# Minibinder variants against a Pseudomonadota acyl-CoA thioesterase

The target is an acyl-CoA thioesterase from Pseudomonadota.

Target sequence: MSDSGQDLHASGMLAPFKYYLCVRYGECDAQNVVFNARYGDYIDVACMEFFRSLGYTHGDDGLEVQLVKQTTEWMAASRYHDILEISLWVSKVGNTSFIVQAEFRHAGREKVVAQSETVYVRVHSSTKQKFPLTPEMKTKLLQGAPGIKVDHAGMLT

Starting binder: MTMEDAAAMFRATPEVQRKSAGAEKMSLTSERVEEDDGVYLDQYVRVIHQDDSRDVLTARVMIQRN

Co-folded model of the target and the binder:
Amino acid sequence: MSDSGQDLHASGMLAPFKYYLCVRYGECDAQNVVFNARYGDYIDVACMEFFRSLGYTHGDDGLEVQLVKQTTEWMAASRYHDILEISLWVSKVGNTSFIVQAEFRHAGREKVVAQSETVYVRVHSSTKQKFPLTPEMKTKLLQGAPGIKVDHAGMLT
Amino acid sequence: MTMEDAAAMFRATPEVQRKSAGAEKMSLTSERVEEDDGVYLDQYVRVIHQDDSRDVLTARVMIQRN
Repeated sequence: MSDSGQDLHASGMLAPFKYYLCVRYGECDAQNVVFNARYGDYIDVACMEFFRSLGYTHGDDGLEVQLVKQTTEWMAASRYHDILEISLWVSKVGNTSFIVQAEFRHAGREKVVAQSETVYVRVHSSTKQKFPLTPEMKTKLLQGAPGIKVDHAGMLT
Repeated sequence: MTMEDAAAMFRATPEVQRKSAGAEKMSLTSERVEEDDGVYLDQYVRVIHQDDSRDVLTARVMIQRN
């Protein structure tokens, strides 16, 4: 229990930000198994909603990022109509960069079926040149959005 | 070419498919690398087999020419 009970947010014992999506037919191979590459798209959408939950929009007056490194591990398959629960939190923040951790589960199950670590850098929208995160951004990213859920699968009531 | 497109192409190669068949665990790392002549994606597939043996496959693809 102690190993599986990772304390993600000490102050409230709240779960990290969660995003829910339903796997679509077009994301799967002929055996209805999700192509591994589609997990990059799932992370992108979940991160967009995570940034939005922090109050950031796209563009120069918001948070525009460039993905510079991503490691994804797959432990089990997902299939057409599965509902994926994606937990997101920021594990590190640098001057221009930050690292987002993602854990994928089939909704209602404890087993992690995939996980990823994504390194983003803040960039200007038009030039893609890096520039620093503000102190406020660093604080918000590290706080994350604990207890917040975004349901694009229709599973939560 | 996106990082996700490059990852899909590398994963689909016969060598990665063959090495990952029946694996206990698989990971893919994609990293954007800027060089003088362009921008590359460096890709690493790691496969961990049931007997704890490992395979590592790598590829580099240019996604932008300077």

None of these binders has been made or assayed, so every structure and binding effect is a prediction.

## Met26Asn+Arg32Tyr

Met26Asn+Arg32Tyr yields a binder predicted to grip the target far less firmly than the starting design, which serves as the initial template. In the template's first strand, Met26 and Arg32 pair backbone to backbone with target Trp74 and Val68, respectively, and Arg32 also hydrogen-bonds to target Gln66. The mutant cannot be placed reliably on the target. Either mutation could be upsetting the strand pairing, and neither is kept.

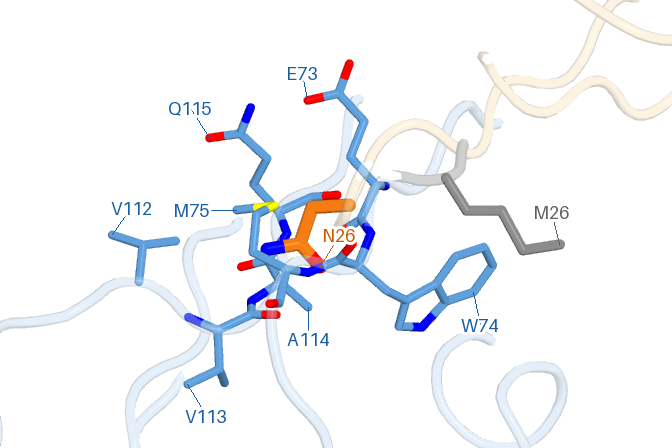
Met26Asn overlaid on the template's pose, with the old side chain gray, the new one orange, and target residues including Glu73, Trp74 and Met75 blue. Here and below, any dashes link polar atoms that lie close in one sampled model; some don't hold up in repeat predictions, and the text doesn't count them.

## Ser27Phe

What Ser27Phe does is sharply reduce predicted binding, so the template stands. Binder Ser27 rests against target Glu73, whereas the mutant has no dependable binding mode. A rigid, nonpolar ring is probably a poor neighbour for that carboxylate.

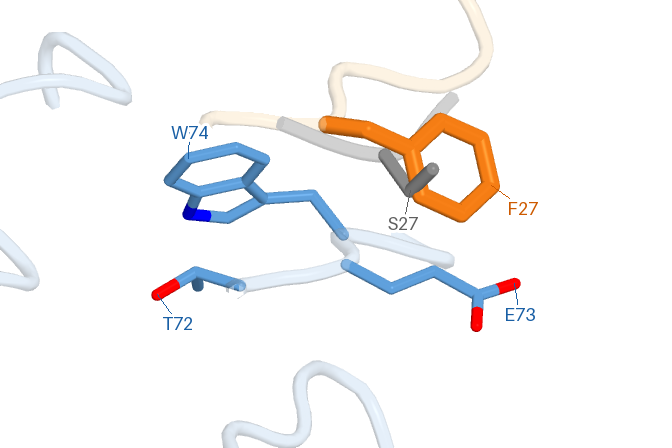
Ser27Phe beside target Thr72, Glu73 and Trp74.

## Glu31Gln

Our model suggests that Glu31Gln has little effect on recognition of the target. Both side chains lie against target Lys69, which implies that this contact does not need a negative charge. Binder Met3 gains a contact with target Val68 without evident benefit, and the template keeps Glu31.

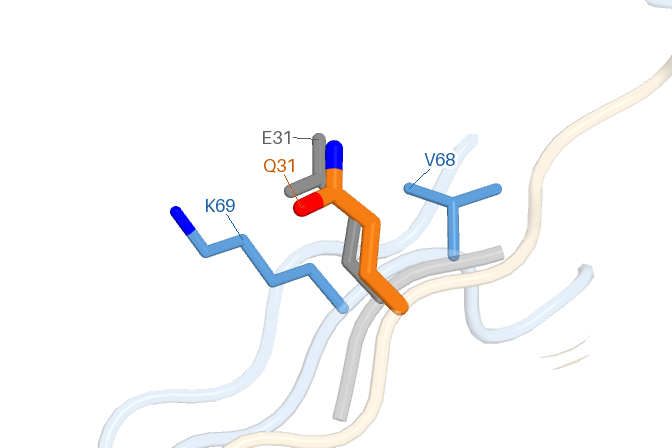
Glu31Gln with target Val68 and Lys69.

## Thr29Val

The Thr29Val mutant, modelled with the target, is seemingly a weaker binder and is dropped. Binder Thr29 touches target Lys69 and Thr71 and hydrogen-bonds to the latter, while the mutant's placement is uncertain. Valine has nearly the shape of threonine but lacks its hydroxyl, so loss of that hydrogen bond is the likely cause.

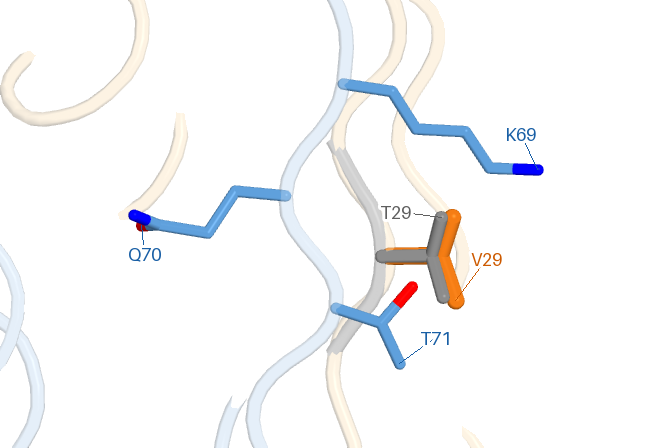
Thr29Val opposite target Lys69, Gln70 and Thr71.

## Lys25Glu+Ser27Ala

Lys25Glu+Ser27Ala gives a binder expected to hold the target much less firmly than the template does. Binder Lys25 forms a salt bridge with target Glu73, which binder Ser27 also touches. No convincing complex emerges for the mutant. Replacing attraction with repulsion at Glu73 is a plausible cause, but the lost serine hydroxyl may matter too. The template is unchanged.

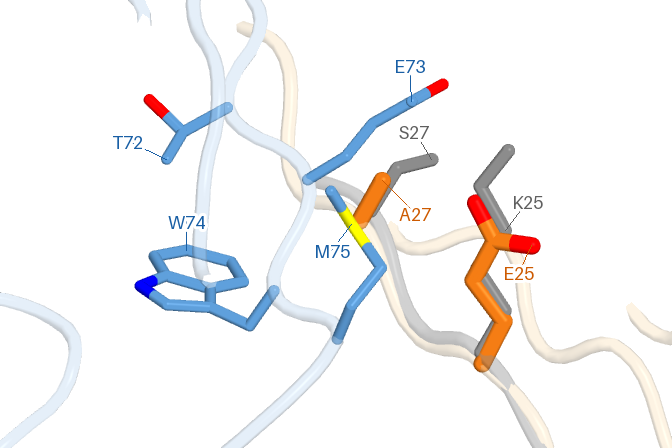
Lys25Glu+Ser27Ala overlaid on the template's pose, alongside target Thr72 to Met75.

## Ser30Glu+Glu31Val

The effect of Ser30Glu+Glu31Val is a large drop in computed binding, and the pair is discarded. In the template, Ser30 pairs with the backbone of target Gln70, and Glu31 leans on target Lys69. The mutant's docking is too uncertain to show what becomes of either contact, or which mutation is responsible.

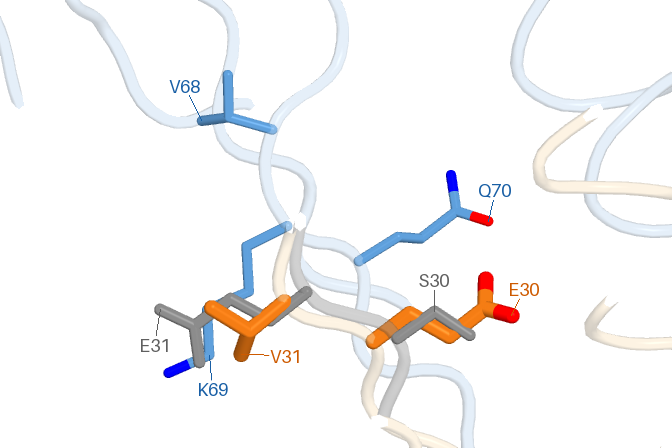
Ser30Glu+Glu31Val overlaid on the template's pose, near target Val68, Lys69 and Gln70.

## Leu28Tyr+Thr29Leu

Modelling suggests that Leu28Tyr+Thr29Leu severely hinders recognition of the target. Binder Leu28 pairs with the backbone of target Thr72 and sits against target Trp74, but the mutant finds no trustworthy position. Leucine at binder position 29 lacks a hydroxyl to offer target Thr71, as valine does, and the larger tyrosine may add crowding. Neither mutation goes forward.

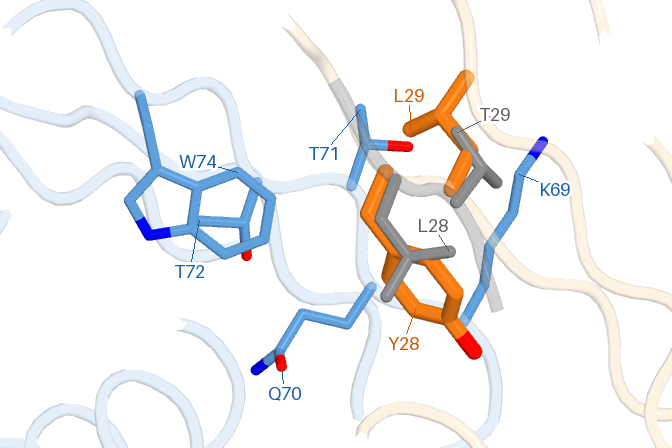
Leu28Tyr+Thr29Leu overlaid on the template's pose, with target Lys69 to Thr72 and Trp74.

## Lys25Arg+Ser30Ala

In the modelled complex, Lys25Arg+Ser30Ala seems to bind about as well as the template, which stays in place. Binder position 25 exchanges its salt bridge to target Glu73 for a contact with target Met75. Binder Ala30 retains the backbone hydrogen bond to target Gln70, so that pairing does not appear to need the serine hydroxyl.

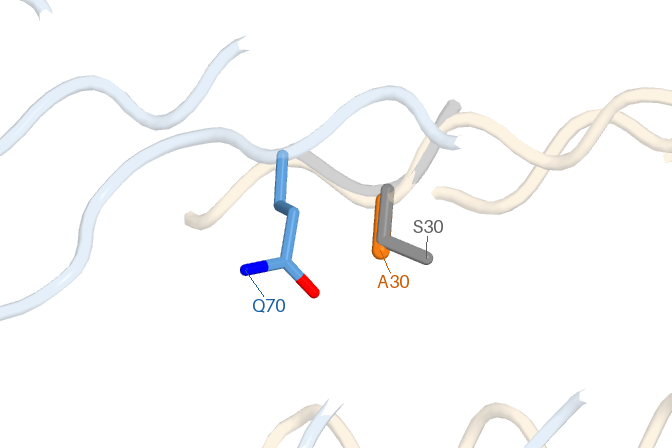
Ser30Ala next to target Gln70.

## Glu4Leu+Lys25Arg

Glu4Leu+Lys25Arg yields a binder predicted to grip the target far more firmly, and it becomes the template. Glu4, in the binder's first helix, lies against target Gly40 and close to the like charge of target Asp41. Leucine keeps the Gly40 contact and removes the charge. Binder Arg25 forms a salt bridge with target Glu73 just as lysine does, while binder Thr29 loses its close packing with target Thr71.

Relief of repulsion near Asp41 is the likeliest explanation, especially since Lys25Arg brings no gain alongside Ser30Ala. Glu4Leu is not examined alone, however, so the gain belongs to the pair.

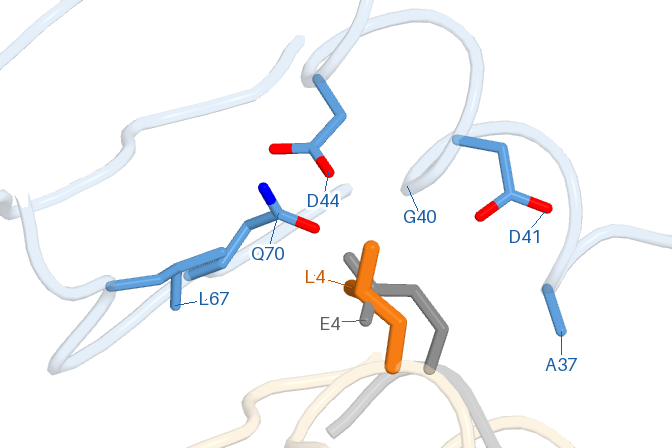
Glu4Leu among target residues including Gly40, Asp41, Asp44 and Leu67.

## Leu41Val+Asp52Gly

What Leu41Val+Asp52Gly does is boost predicted binding, and both mutations join the template. These positions lie in the binder's second and third strands and make no persistent target contact before or after. Binder Met3 now reaches target Lys69, but the contacts do not clearly explain the gain.

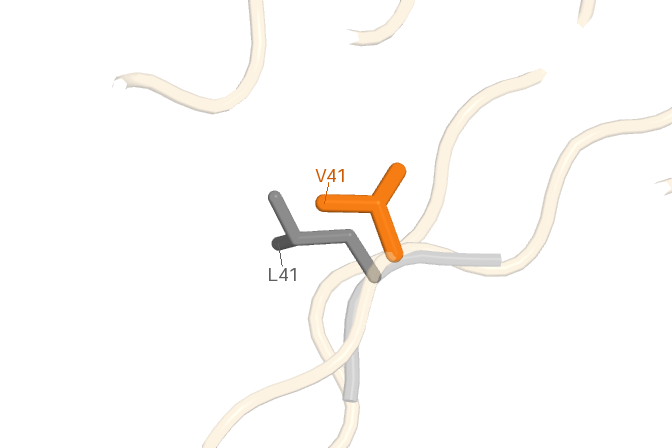
Leu41Val, with no target residue near enough to draw.

## Leu28His

Our model suggests that Leu28His enhances recognition of the target, and it is carried forward. Like leucine, histidine pairs with the backbone of target Thr72 and contacts target Trp74. Binder Arg11 now also meets Trp74. The flat imidazole may suit the indole ring or make room for that arginine, though neither explanation is established.

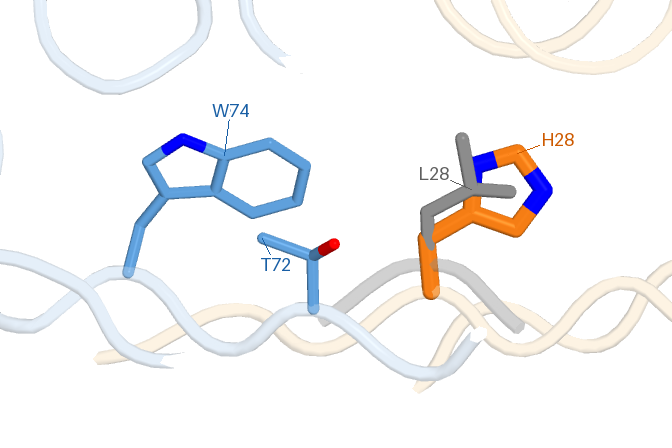
Leu28His with target Thr72 and Trp74.

## Glu31Ile

The Glu31Ile mutant, modelled with the target, is seemingly no different as a binder and is not adopted. Isoleucine lies against target Lys69 as glutamate does. With acidic, amide and hydrophobic side chains all faring alike, this contact seems fairly indifferent to chemistry.

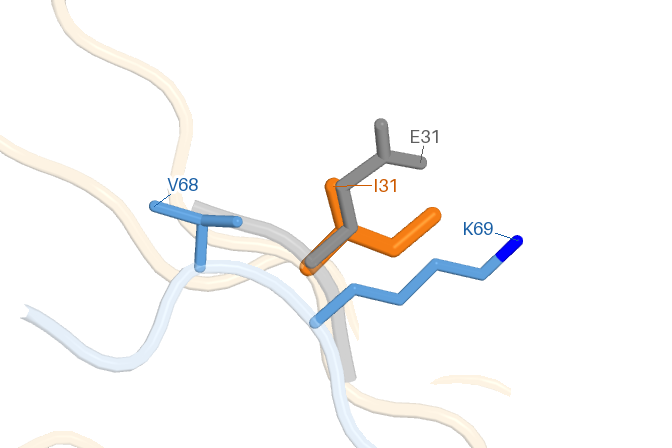
Glu31Ile beside target Val68 and Lys69.

## Arg11Leu

Arg11Leu produces a binder with a firmer predicted grip, and it becomes the template. From the binder's first helix, Arg11 hydrogen-bonds to the backbone of target Ala37 and touches target Trp74. Leucine instead settles against target Phe35 and Ala37. Covering this nonpolar patch probably outweighs the losses, which include contacts from binder Met3 to target Lys69 and from binder Leu4 to target Leu67.

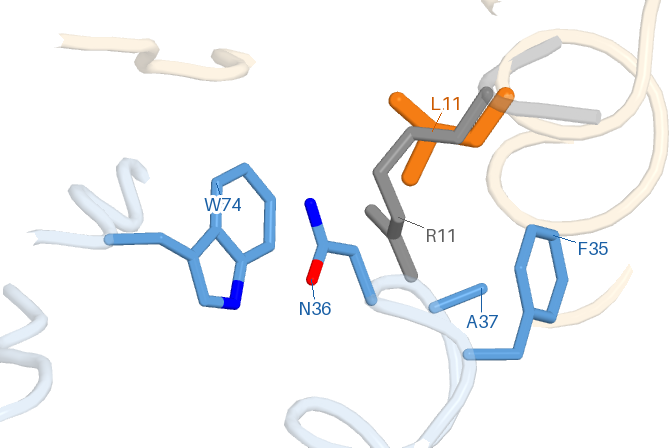
Arg11Leu among target Phe35, Asn36, Ala37 and Trp74.

## Arg32Lys

Arg32Lys basically leaves computed binding as it is, so the template keeps arginine. Lysine preserves the hydrogen bond to target Gln66 and both the backbone pairing and the packing with target Val68. It loses the close packing with Gln66, apparently at little cost.

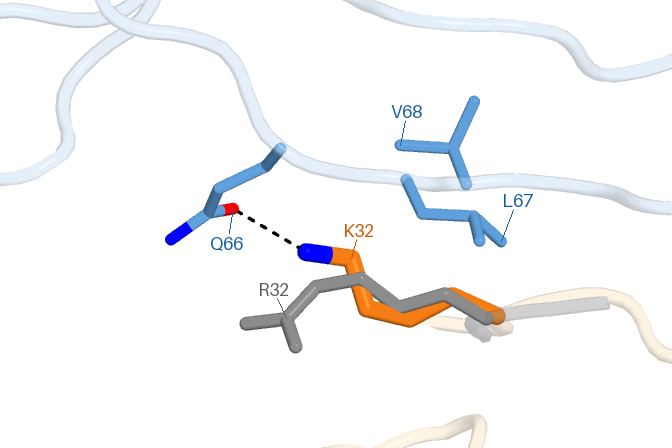
Arg32Lys alongside target Gln66, Leu67 and Val68.

## Glu24Lys

The model indicates that Glu24Lys does not appreciably affect recognition, and it is not kept. Glu24, in the binder's first strand, has no lasting target contact, and lysine only grazes target Met75. The position is probably too peripheral for a charge reversal to matter.

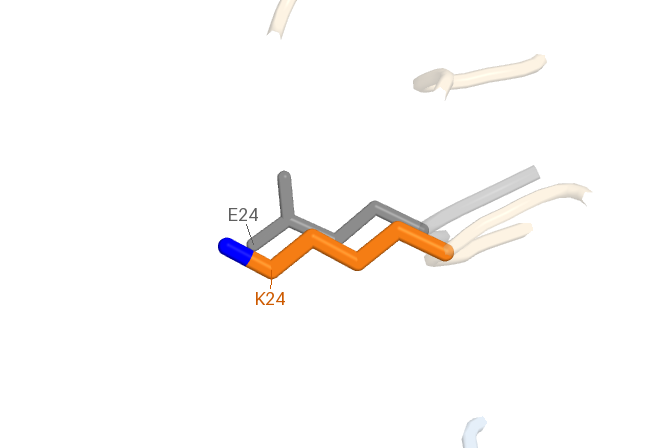
Glu24Lys, with no target residue within drawing distance.

## Met26Gln+His28Leu

Modelled in the complex, Met26Gln+His28Leu appears to bind much like the template, which is retained. Binder positions 26 and 28 keep their backbone bonds to target Trp74 and Thr72, respectively, and both still touch Trp74. Binder Gln26 adds a hydrogen bond to target Asn36, and binder Met3 regains target Lys69. The new bond might offset the loss of histidine, or histidine might matter less once binder Arg11 is gone.

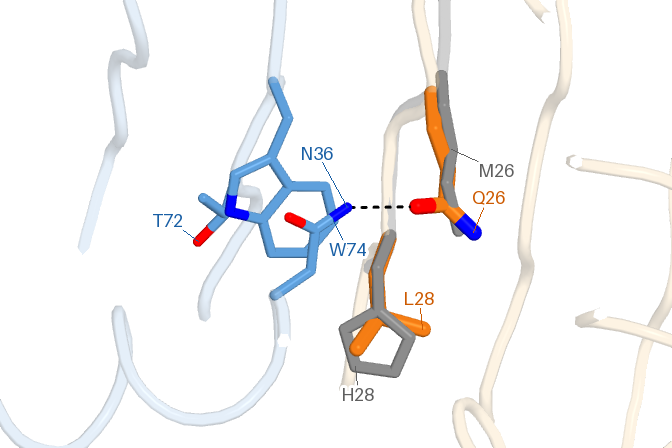
Met26Gln+His28Leu with target Asn36, Thr72 and Trp74.

## Ser27Arg

Ser27Arg yields a binder expected to grip about as firmly as the template, and serine stays. Arginine keeps serine's contact with target Glu73, adds a salt bridge to it and reaches target Thr71. The cost of desolvating and ordering a long side chain may cancel these gains. Its tolerance also suggests that phenylalanine's difficulty here is shape or polarity more than size.

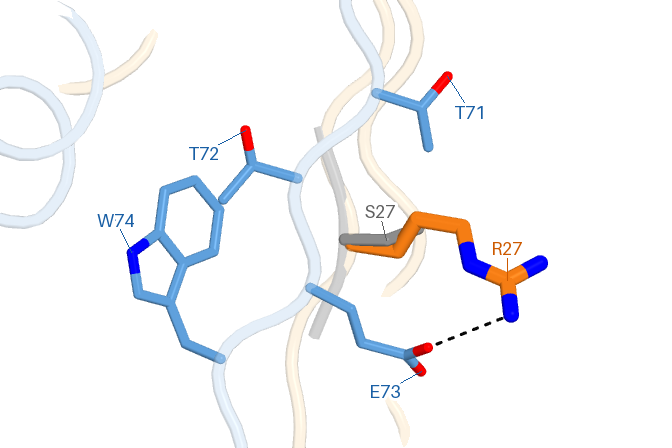
Ser27Arg opposite target Thr71 to Trp74.

## Met3Leu+Tyr44Phe

The net effect of Met3Leu+Tyr44Phe is to leave predicted binding much the same, and neither mutation is adopted. In the binder's first helix, Leu3 covers target Leu67 and Val68 as methionine does, and binder Leu4 regains its contact with Leu67. Binder position 44, in the second strand, makes no sustained target contact with either ring.

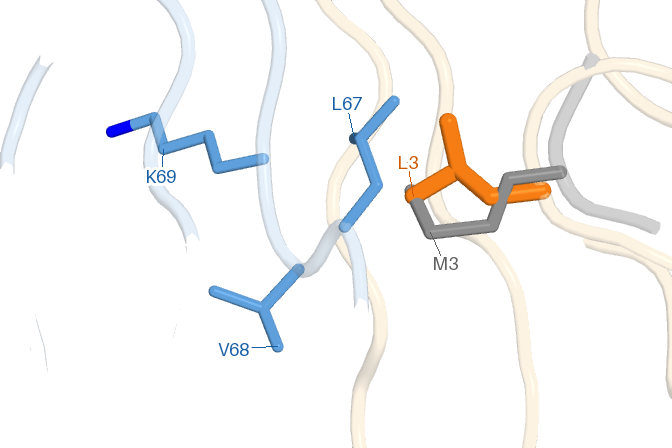
Met3Leu near target Leu67, Val68 and Lys69.

## Glu4Leu+Arg11Leu+Lys25Arg+Leu28His+Leu41Val+Asp52Gly

The best design overall is the template established by Arg11Leu. It is predicted to bind far better than the starting design, and its interface is modelled with confidence.

Final binder: MTMLDAAAMFLATPEVQRKSAGAERMSHTSERVEEDDGVYVDQYVRVIHQDGSRDVLTARVMIQRN

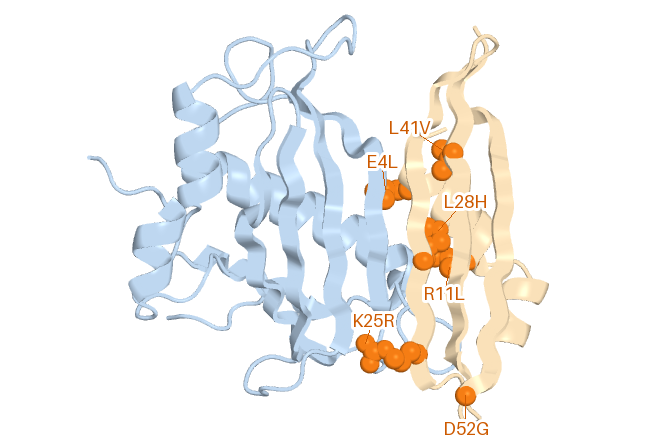
The whole final complex, with the target pale blue, the binder pale orange and side chains that differ from the start as orange spheres.

The predictions favor a binder strand, residues 25 to 32, whose positions 26, 28, 30 and 32 pair with the backbone of target Trp74, Thr72, Gln70 and Val68. Along the binder strand, they favor arginine or lysine at 25 facing target Glu73, threonine at 29 for target Thr71, and a long hydrogen-bond donor such as arginine or lysine at 32 for target Gln66. Histidine at 28 suits target Trp74, although leucine does about as well when paired with glutamine at 26. Binder positions 24 and 31 tolerate the single mutations tried, and 27 accepts serine or arginine.

On the binder helix, the predictions favor nonpolar side chains: methionine or leucine at 3 against target Leu67 and Val68, leucine at 4 over target Gly40, leucine at 11 against target Phe35 and Ala37, and alanine at 12 beside Phe35.

They disfavor phenylalanine at binder position 27 and loss of the hydroxyl at 29. Evidence from paired mutations argues more tentatively against acidic residues at 4, 25 and 30, and against combining asparagine at 26 with tyrosine at 32.